User: The target is a YCII-related domain-containing protein from Flavobacteriaceae, and the binder is a nanobody.

Target sequence: MFIINFNFVKPIEEVNRFTEDHRNYISEQYNTGKFIIGGPKSPRTGGIVIANCDSKEEVYEILDKDPLIQKEVAEYSIIEFTPVMSTTDLNHYHQ

Starting nanobody: EVQLVESGGGLVKPGGSLRLSCAASGRTISSYTMAWFRQAPGKEREFVSAIRFSGLTGYADSVKGRFTISRDNAKNSLYLQMNSLRAEDTAVYYCAANNGYKMVREEGDYEYWGQGTLVTVSS

Computed backbone of the complex, before any changes:
Amino acid sequence: MFIINFNFVKPIEEVNRFTEDHRNYISEQYNTGKFIIGGPKSPRTGGIVIANCDSKEEVYEILDKDPLIQKEVAEYSIIEFTPVMSTTDLNHYHQ
Amino acid sequence: EVQLVESGGGLVKPGGSLRLSCAASGRTISSYTMAWFRQAPGKEREFVSAIRFSGLTGYADSVKGRFTISRDNAKNSLYLQMNSLRAEDTAVYYCAANNGYKMVREEGDYEYWGQGTLVTVSS
Repeated sequence: MFIINFNFVKPIEEVNRFTEDHRNYISEQYNTGKFIIGGPKSPRTGGIVIANCDSKEEVYEILDKDPLIQKEVAEYSIIEFTPVMSTTDLNHYHQ
Repeated sequence: EVQLVESGGGLVKPGGSLRLSCAASGRTISSYTMAWFRQAPGKEREFVSAIRFSGLTGYADSVKGRFTISRDNAKNSLYLQMNSLRAEDTAVYYCAANNGYKMVREEGDYEYWGQGTLVTVSS
């Protein structure tokens, strides 16, 4: 599984020009089950997403199509981890 | 370990073109994020361009439309085509690499660095 860390690289006014397209794209990833949970950071310098992808290559394929990434108003880093503990409703993610 | 060696720097007139190369050794760079940074005299090292292993490219606003980053995985090499050069492009240019998990725009995102190659734009 992966933690995705987004950072904005432009002022929020420029980022907001692409926010609707970004939300539509991200919503599709939740609908397919590739993304599990996510939201904006506090303070709002970017966002965090937990992703259930098979490889870092799959994560990059998904993220590189994100409107915020393609318009160069955000960038991302990733952390890979092995899910071994969770609340009961998330037990099916355990490895 | 990845070892990086830049070449192709030199003196060029304003409006001219130059192509930088970065040869990598020790490991294949096919899964790495590769980047160019530059440092003008008395300035901090700044981001120029990056390319992810996926082929996605990014550019600093000051070079967008004039510079083109590319990679040749078969030659284990990174390139920077610099067109329409300006006096403010005068700097030492550095090749850098990270393992693809980090962001791309900060010098702290990179663990491997070349020695640099000097580009001078002067009439």

What is the site like?

Advisor: It spans target strands, including Asn5 to Asn7 and Glu75 to Ile78, helical residues such as Tyr60 and Asp64, and loops carrying Val9, Lys10 and Glu72. Numbering is sequential along each chain, not by antibody convention. Structures and mutation effects alike are inferred from computer predictions, not measured.

User: In the first round, what does the nanobody mutation F53I do to the interaction?

Advisor: It tightens the predicted interaction and is carried forward. In CDR2, Phe53 lies against target Glu57 and Tyr60, whereas isoleucine touches only Tyr60. Backbone hydrogen bonds from CDR3 to target Lys56 and Tyr60 also drop out, so the contacts don't explain the gain.

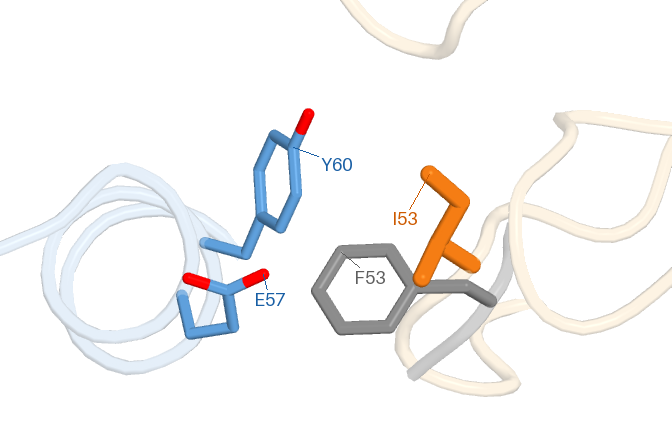
F53I, with the old side chain gray, the new one orange, and target Glu57 and Tyr60 blue. These views use one predicted model apiece and draw its polar contacts as dashes; a bond that most other predictions lack is treated as absent in the text.

User: Give me a call on M103T with V104I: keep, cut, or indifferent?

Advisor: Cut; predicted binding worsens greatly. In CDR3, Met103 rests across target Asn5, Asn7 and Glu75 to Ser77, while the Val104 backbone hydrogen-bonds to Glu75. The variant has no reliable placement. Threonine may be too short to span those strands, though either mutation could be responsible.

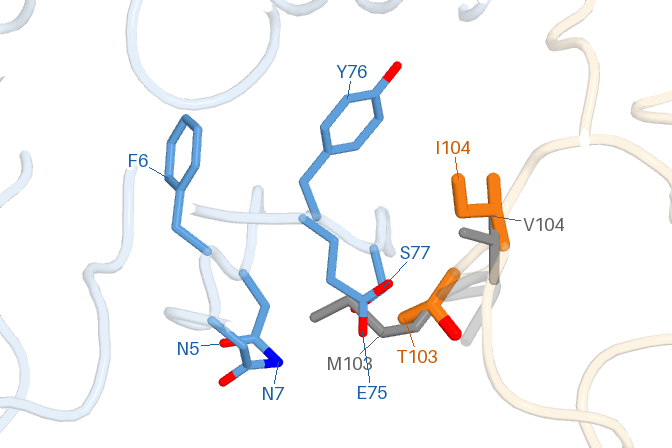
M103T and V104I beside target Asn5 to Asn7 and Glu75 to Ser77.

User: What happens to binding with L56F and R105E?

Advisor: It is predicted to decrease sharply. CDR2's Leu56 touches target Asp64, and CDR3's Arg105 lies against target Val9 and Glu75 and forms a salt bridge with Glu72. No dependable complex emerges. Glutamate plausibly repels those acids, but the bulkier phenylalanine may contribute.

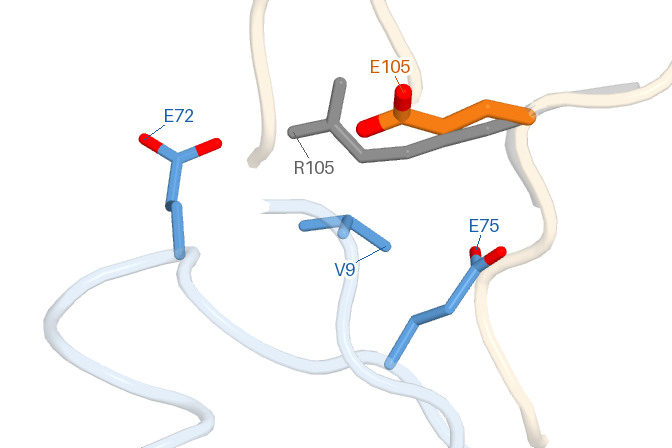
R105E overlaid on the earlier design's pose, near target Val9, Glu72 and Glu75.

User: Does R52Y make the association less stable?

Advisor: Yes, much less stable in the prediction. Arg52 in CDR2 leans on target Tyr76 and hydrogen-bonds to its backbone. The variant's position is uncertain; a rigid ring probably cannot reproduce arginine's flexible reach.

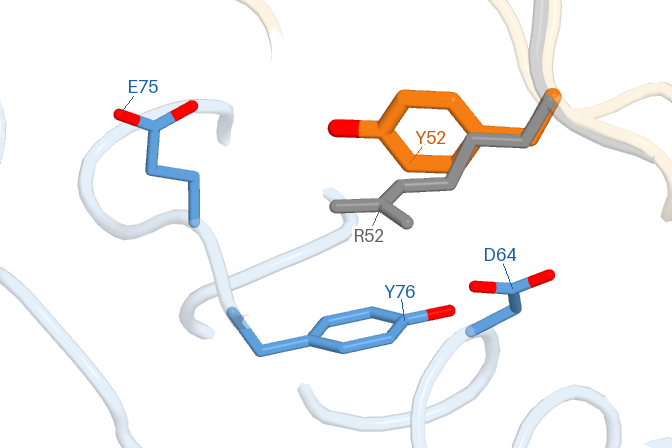
R52Y overlaid on the earlier design's pose, near target Asp64, Glu75 and Tyr76.

User: Up, down, or flat: binding after I53F and S54H?

Advisor: Far down, as modelled. CDR2's Ser54 hydrogen-bonds to target Asp64, beside Ile53 on target Tyr60, and the variant finds no convincing fit. It differs from the starting design only by histidine, which suggests that this ring crowds the helix.

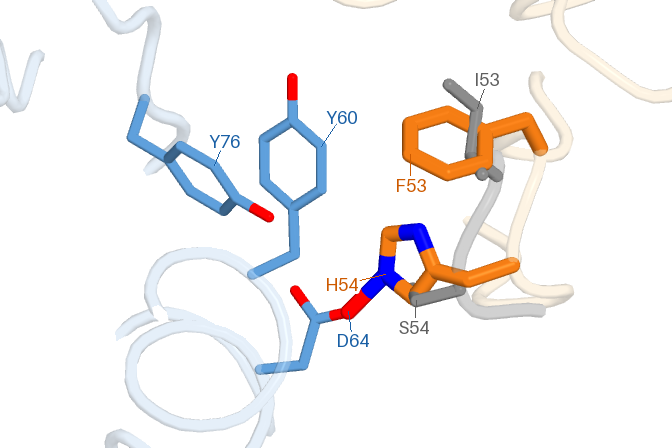
I53F and S54H with target Tyr60, Asp64 and Tyr76.

User: Say what S54T does to the interaction.

Advisor: It tightens the modelled interaction, joining F53I in the best design so far. Threonine keeps the hydrogen bond to target Asp64 and adds packing against Tyr60, Glu61 and Asp64. Its extra methyl group seems to fill space along the helix, although binder Arg52 loses its bond to the target Tyr76 backbone.

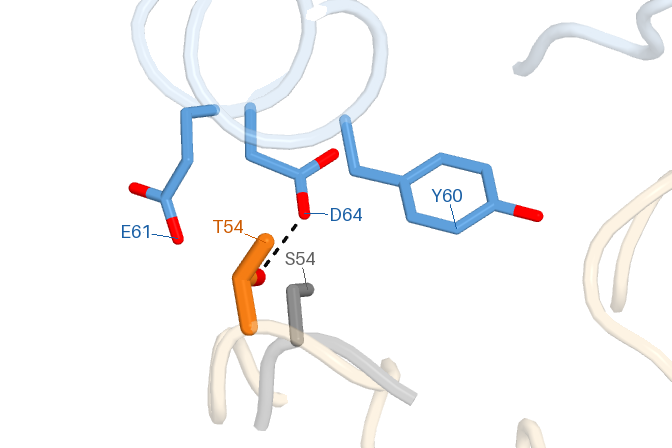
S54T with target Tyr60, Glu61 and Asp64.

User: Keep, cut, or indifferent on M103K?

Advisor: Cut; expected binding is far worse. Binder Met103 lies across the target's strands, and with lysine the nanobody cannot be placed reliably. Lysine is similarly long, so the likely cost is burying a charge.

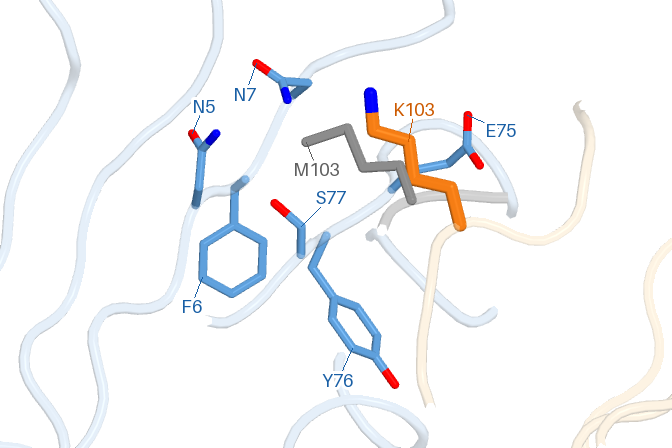
M103K beside target Asn5 to Asn7 and Glu75 to Ser77.

User: If T54Q goes in, what happens to binding?

Advisor: Computed binding decreases steeply. Binder Thr54 fits against the target helix and hydrogen-bonds to Asp64, while glutamine leaves the arrangement unresolved. Like histidine, it can form hydrogen bonds but is probably too large here.

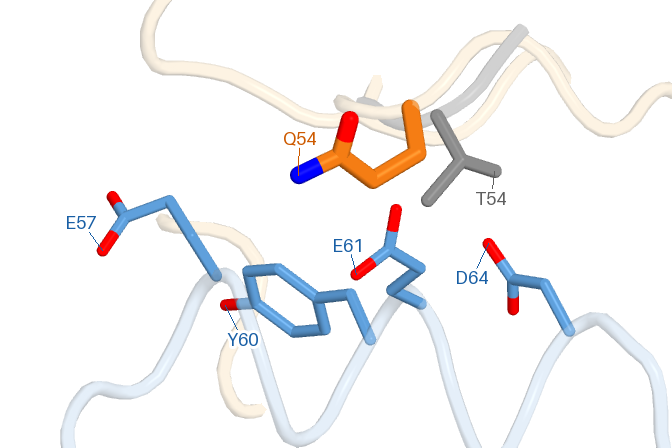
T54Q with target Glu57, Tyr60, Glu61 and Asp64.

User: Does M103T alone destabilize the association?

Advisor: Yes, predicted stability falls greatly. Of methionine's contacts across the target strands, threonine retains only Glu75, and binder Arg105 also loses touch with target Val9. This supports a need for length, and shows that M103T is damaging even without V104I.

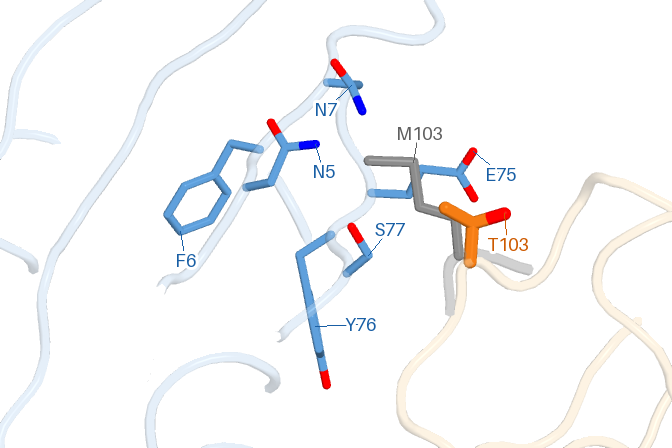
M103T beside target Asn5 to Asn7 and Glu75 to Ser77.

User: Up, down, or flat after R52M with V104R?

Advisor: Predicted binding goes far down. In the best design so far, Arg52 forms a salt bridge with target Asp64 and touches Tyr76, while binder Val104 bonds to target Glu75 through its backbone. The variant has no trustworthy pose. Methionine cannot make that bridge, but a bulky arginine at 104 could also interfere.

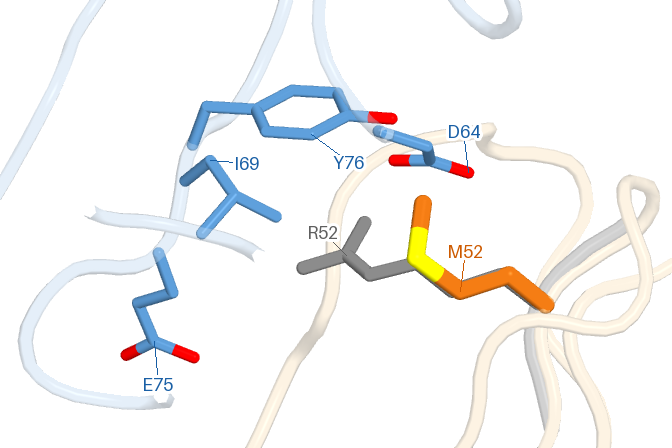
R52M overlaid on the earlier design's pose, near target Asp64, Ile69, Glu75 and Tyr76.

User: What does R52Y do now that the binder carries Thr54?

Advisor: It again loosens the predicted interaction greatly, leaving no clear docking position. Tyrosine lacks the charge that pairs with target Asp64, so both reach and charge may matter.

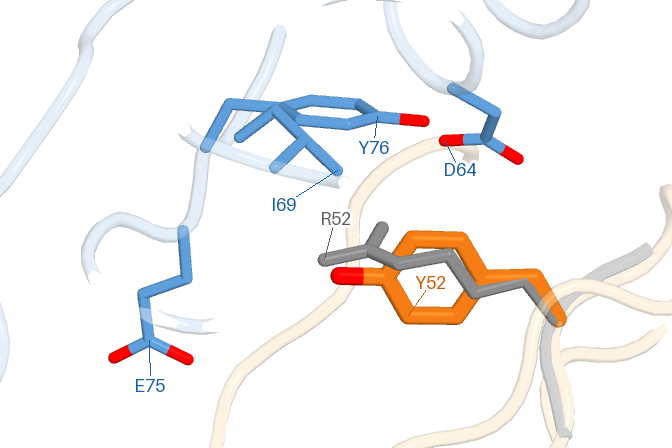
R52Y overlaid on the earlier design's pose, near target Asp64, Ile69, Glu75 and Tyr76.

User: Your call on G58N with R105Y?

Advisor: Cut; modelled binding worsens greatly. CDR2 position 58 only grazes target Glu72, before and after. Binder Tyr105 preserves the contacts with target Val9 and Glu75, but the Glu72 salt bridge becomes a hydrogen bond. Binder Arg52 also stops packing against target Tyr76. The lost charge pairing is a plausible cause, though neither mutation is isolated.

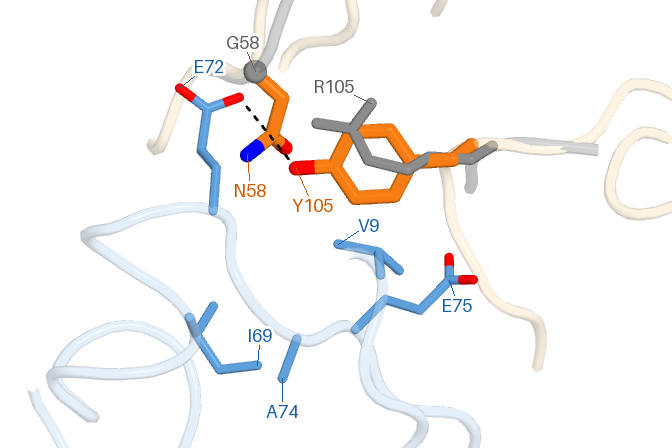
G58N and R105Y with target Val9, Ile69, Glu72, Ala74 and Glu75.

User: What happens to binding with G100A?

Advisor: It is expected to decrease sharply. Gly100 in CDR3 hydrogen-bonds to target Tyr60 through its backbone, and alanine yields no settled complex. There may be no room for a methyl group, or the loop may need a bend that glycine allows.

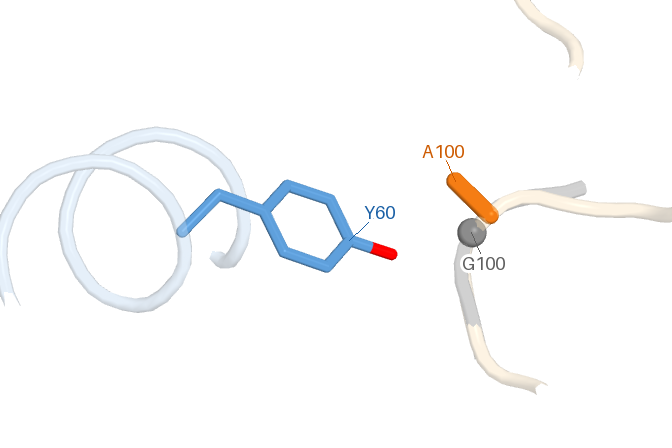
G100A beside target Tyr60.

User: Do M103K and R105H make the association less stable?

Advisor: Yes, far less, by prediction. They replace the methionine on the target strands and the arginine paired with target Glu72, and no credible pose remains. M103K is already damaging alone, so this round says little about histidine.

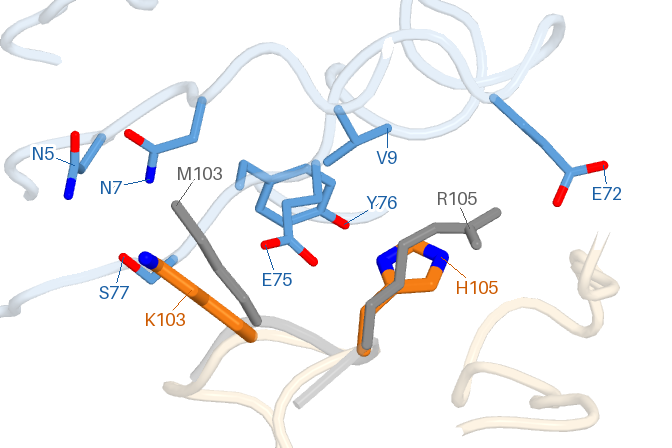
M103K and R105H with target Asn5, Asn7, Val9, Glu72 and Glu75 to Ser77.

User: Up, down, or flat after L56I and Y101L?

Advisor: Far down, as computed. Binder Leu56 touches target Asp64. CDR3's Tyr101 rests against target Lys56 and Ile78, pairs backbones with Ile78, and hydrogen-bonds to Glu80. The new contacts are uncertain. Losing tyrosine's ring and hydroxyl could explain the drop, but L56I may share the blame.

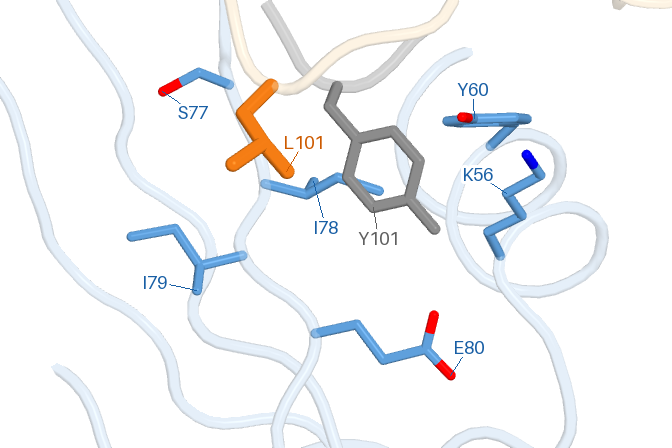
Y101L overlaid on the earlier design's pose, near target Lys56, Tyr60 and Ser77 to Glu80.

User: Say what T33N with E106N does to the interaction.

Advisor: The pair tightens the predicted interaction and is kept. Neither position 33 in CDR1 nor 106 in CDR3 steadily touches the target, before or after. Elsewhere, binder Met103 gains target Phe6, and binder Asp109 no longer sits near the like-charged target Glu75. However, binder Thr54 loses target Glu61, and binder Lys64 approaches target Lys10. Removing a negative charge might suit this acidic site, but any effect appears indirect, and neither mutation can be credited alone.

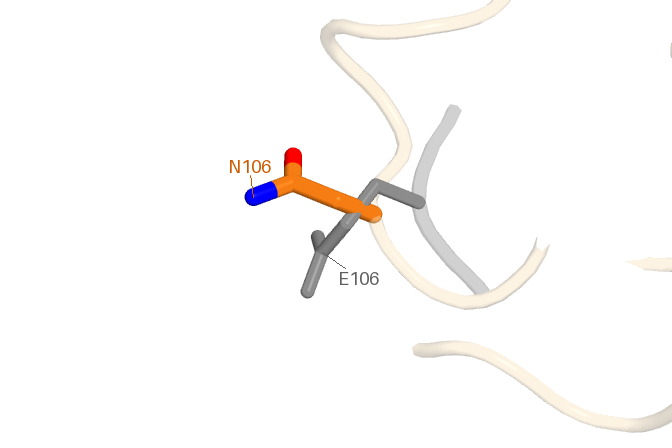
E106N, with no target residue close enough to draw.

User: Which design is best overall?

Advisor: The one carrying T33N, F53I, S54T and E106N. It is predicted to bind far better than the start, with a confidently modelled interface.

Final sequence: EVQLVESGGGLVKPGGSLRLSCAASGRTISSYNMAWFRQAPGKEREFVSAIRITGLTGYADSVKGRFTISRDNAKNSLYLQMNSLRAEDTAVYYCAANNGYKMVRNEGDYEYWGQGTLVTVSS

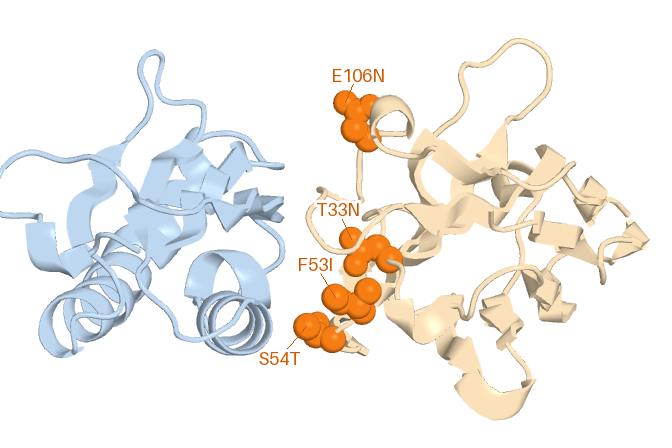
The final complex, with the target pale blue, the binder pale orange, and side chains that differ from the start as orange spheres.

User: What does this target want from a binder?

Advisor: Along the target helix, the predictions favor compact CDR2 side chains: isoleucine over phenylalanine at 53, and threonine at 54 to pack while hydrogen-bonding to target Asp64. In CDR3 they favor glycine at 100, tyrosine at 101 (changed only alongside another mutation), and a long, uncharged methionine at 103 across the strands.

They also favor binder Arg52 beside target Tyr76 and Asp64 and, on evidence from paired mutations, binder Arg105 opposite target Glu72. Framework Asp61 and Lys64 form salt bridges with target Lys10 and Glu72, but are never varied.

The predictions argue against large side chains at binder position 54, even alanine at 100, short or charged residues at 103, and giving up either arginine.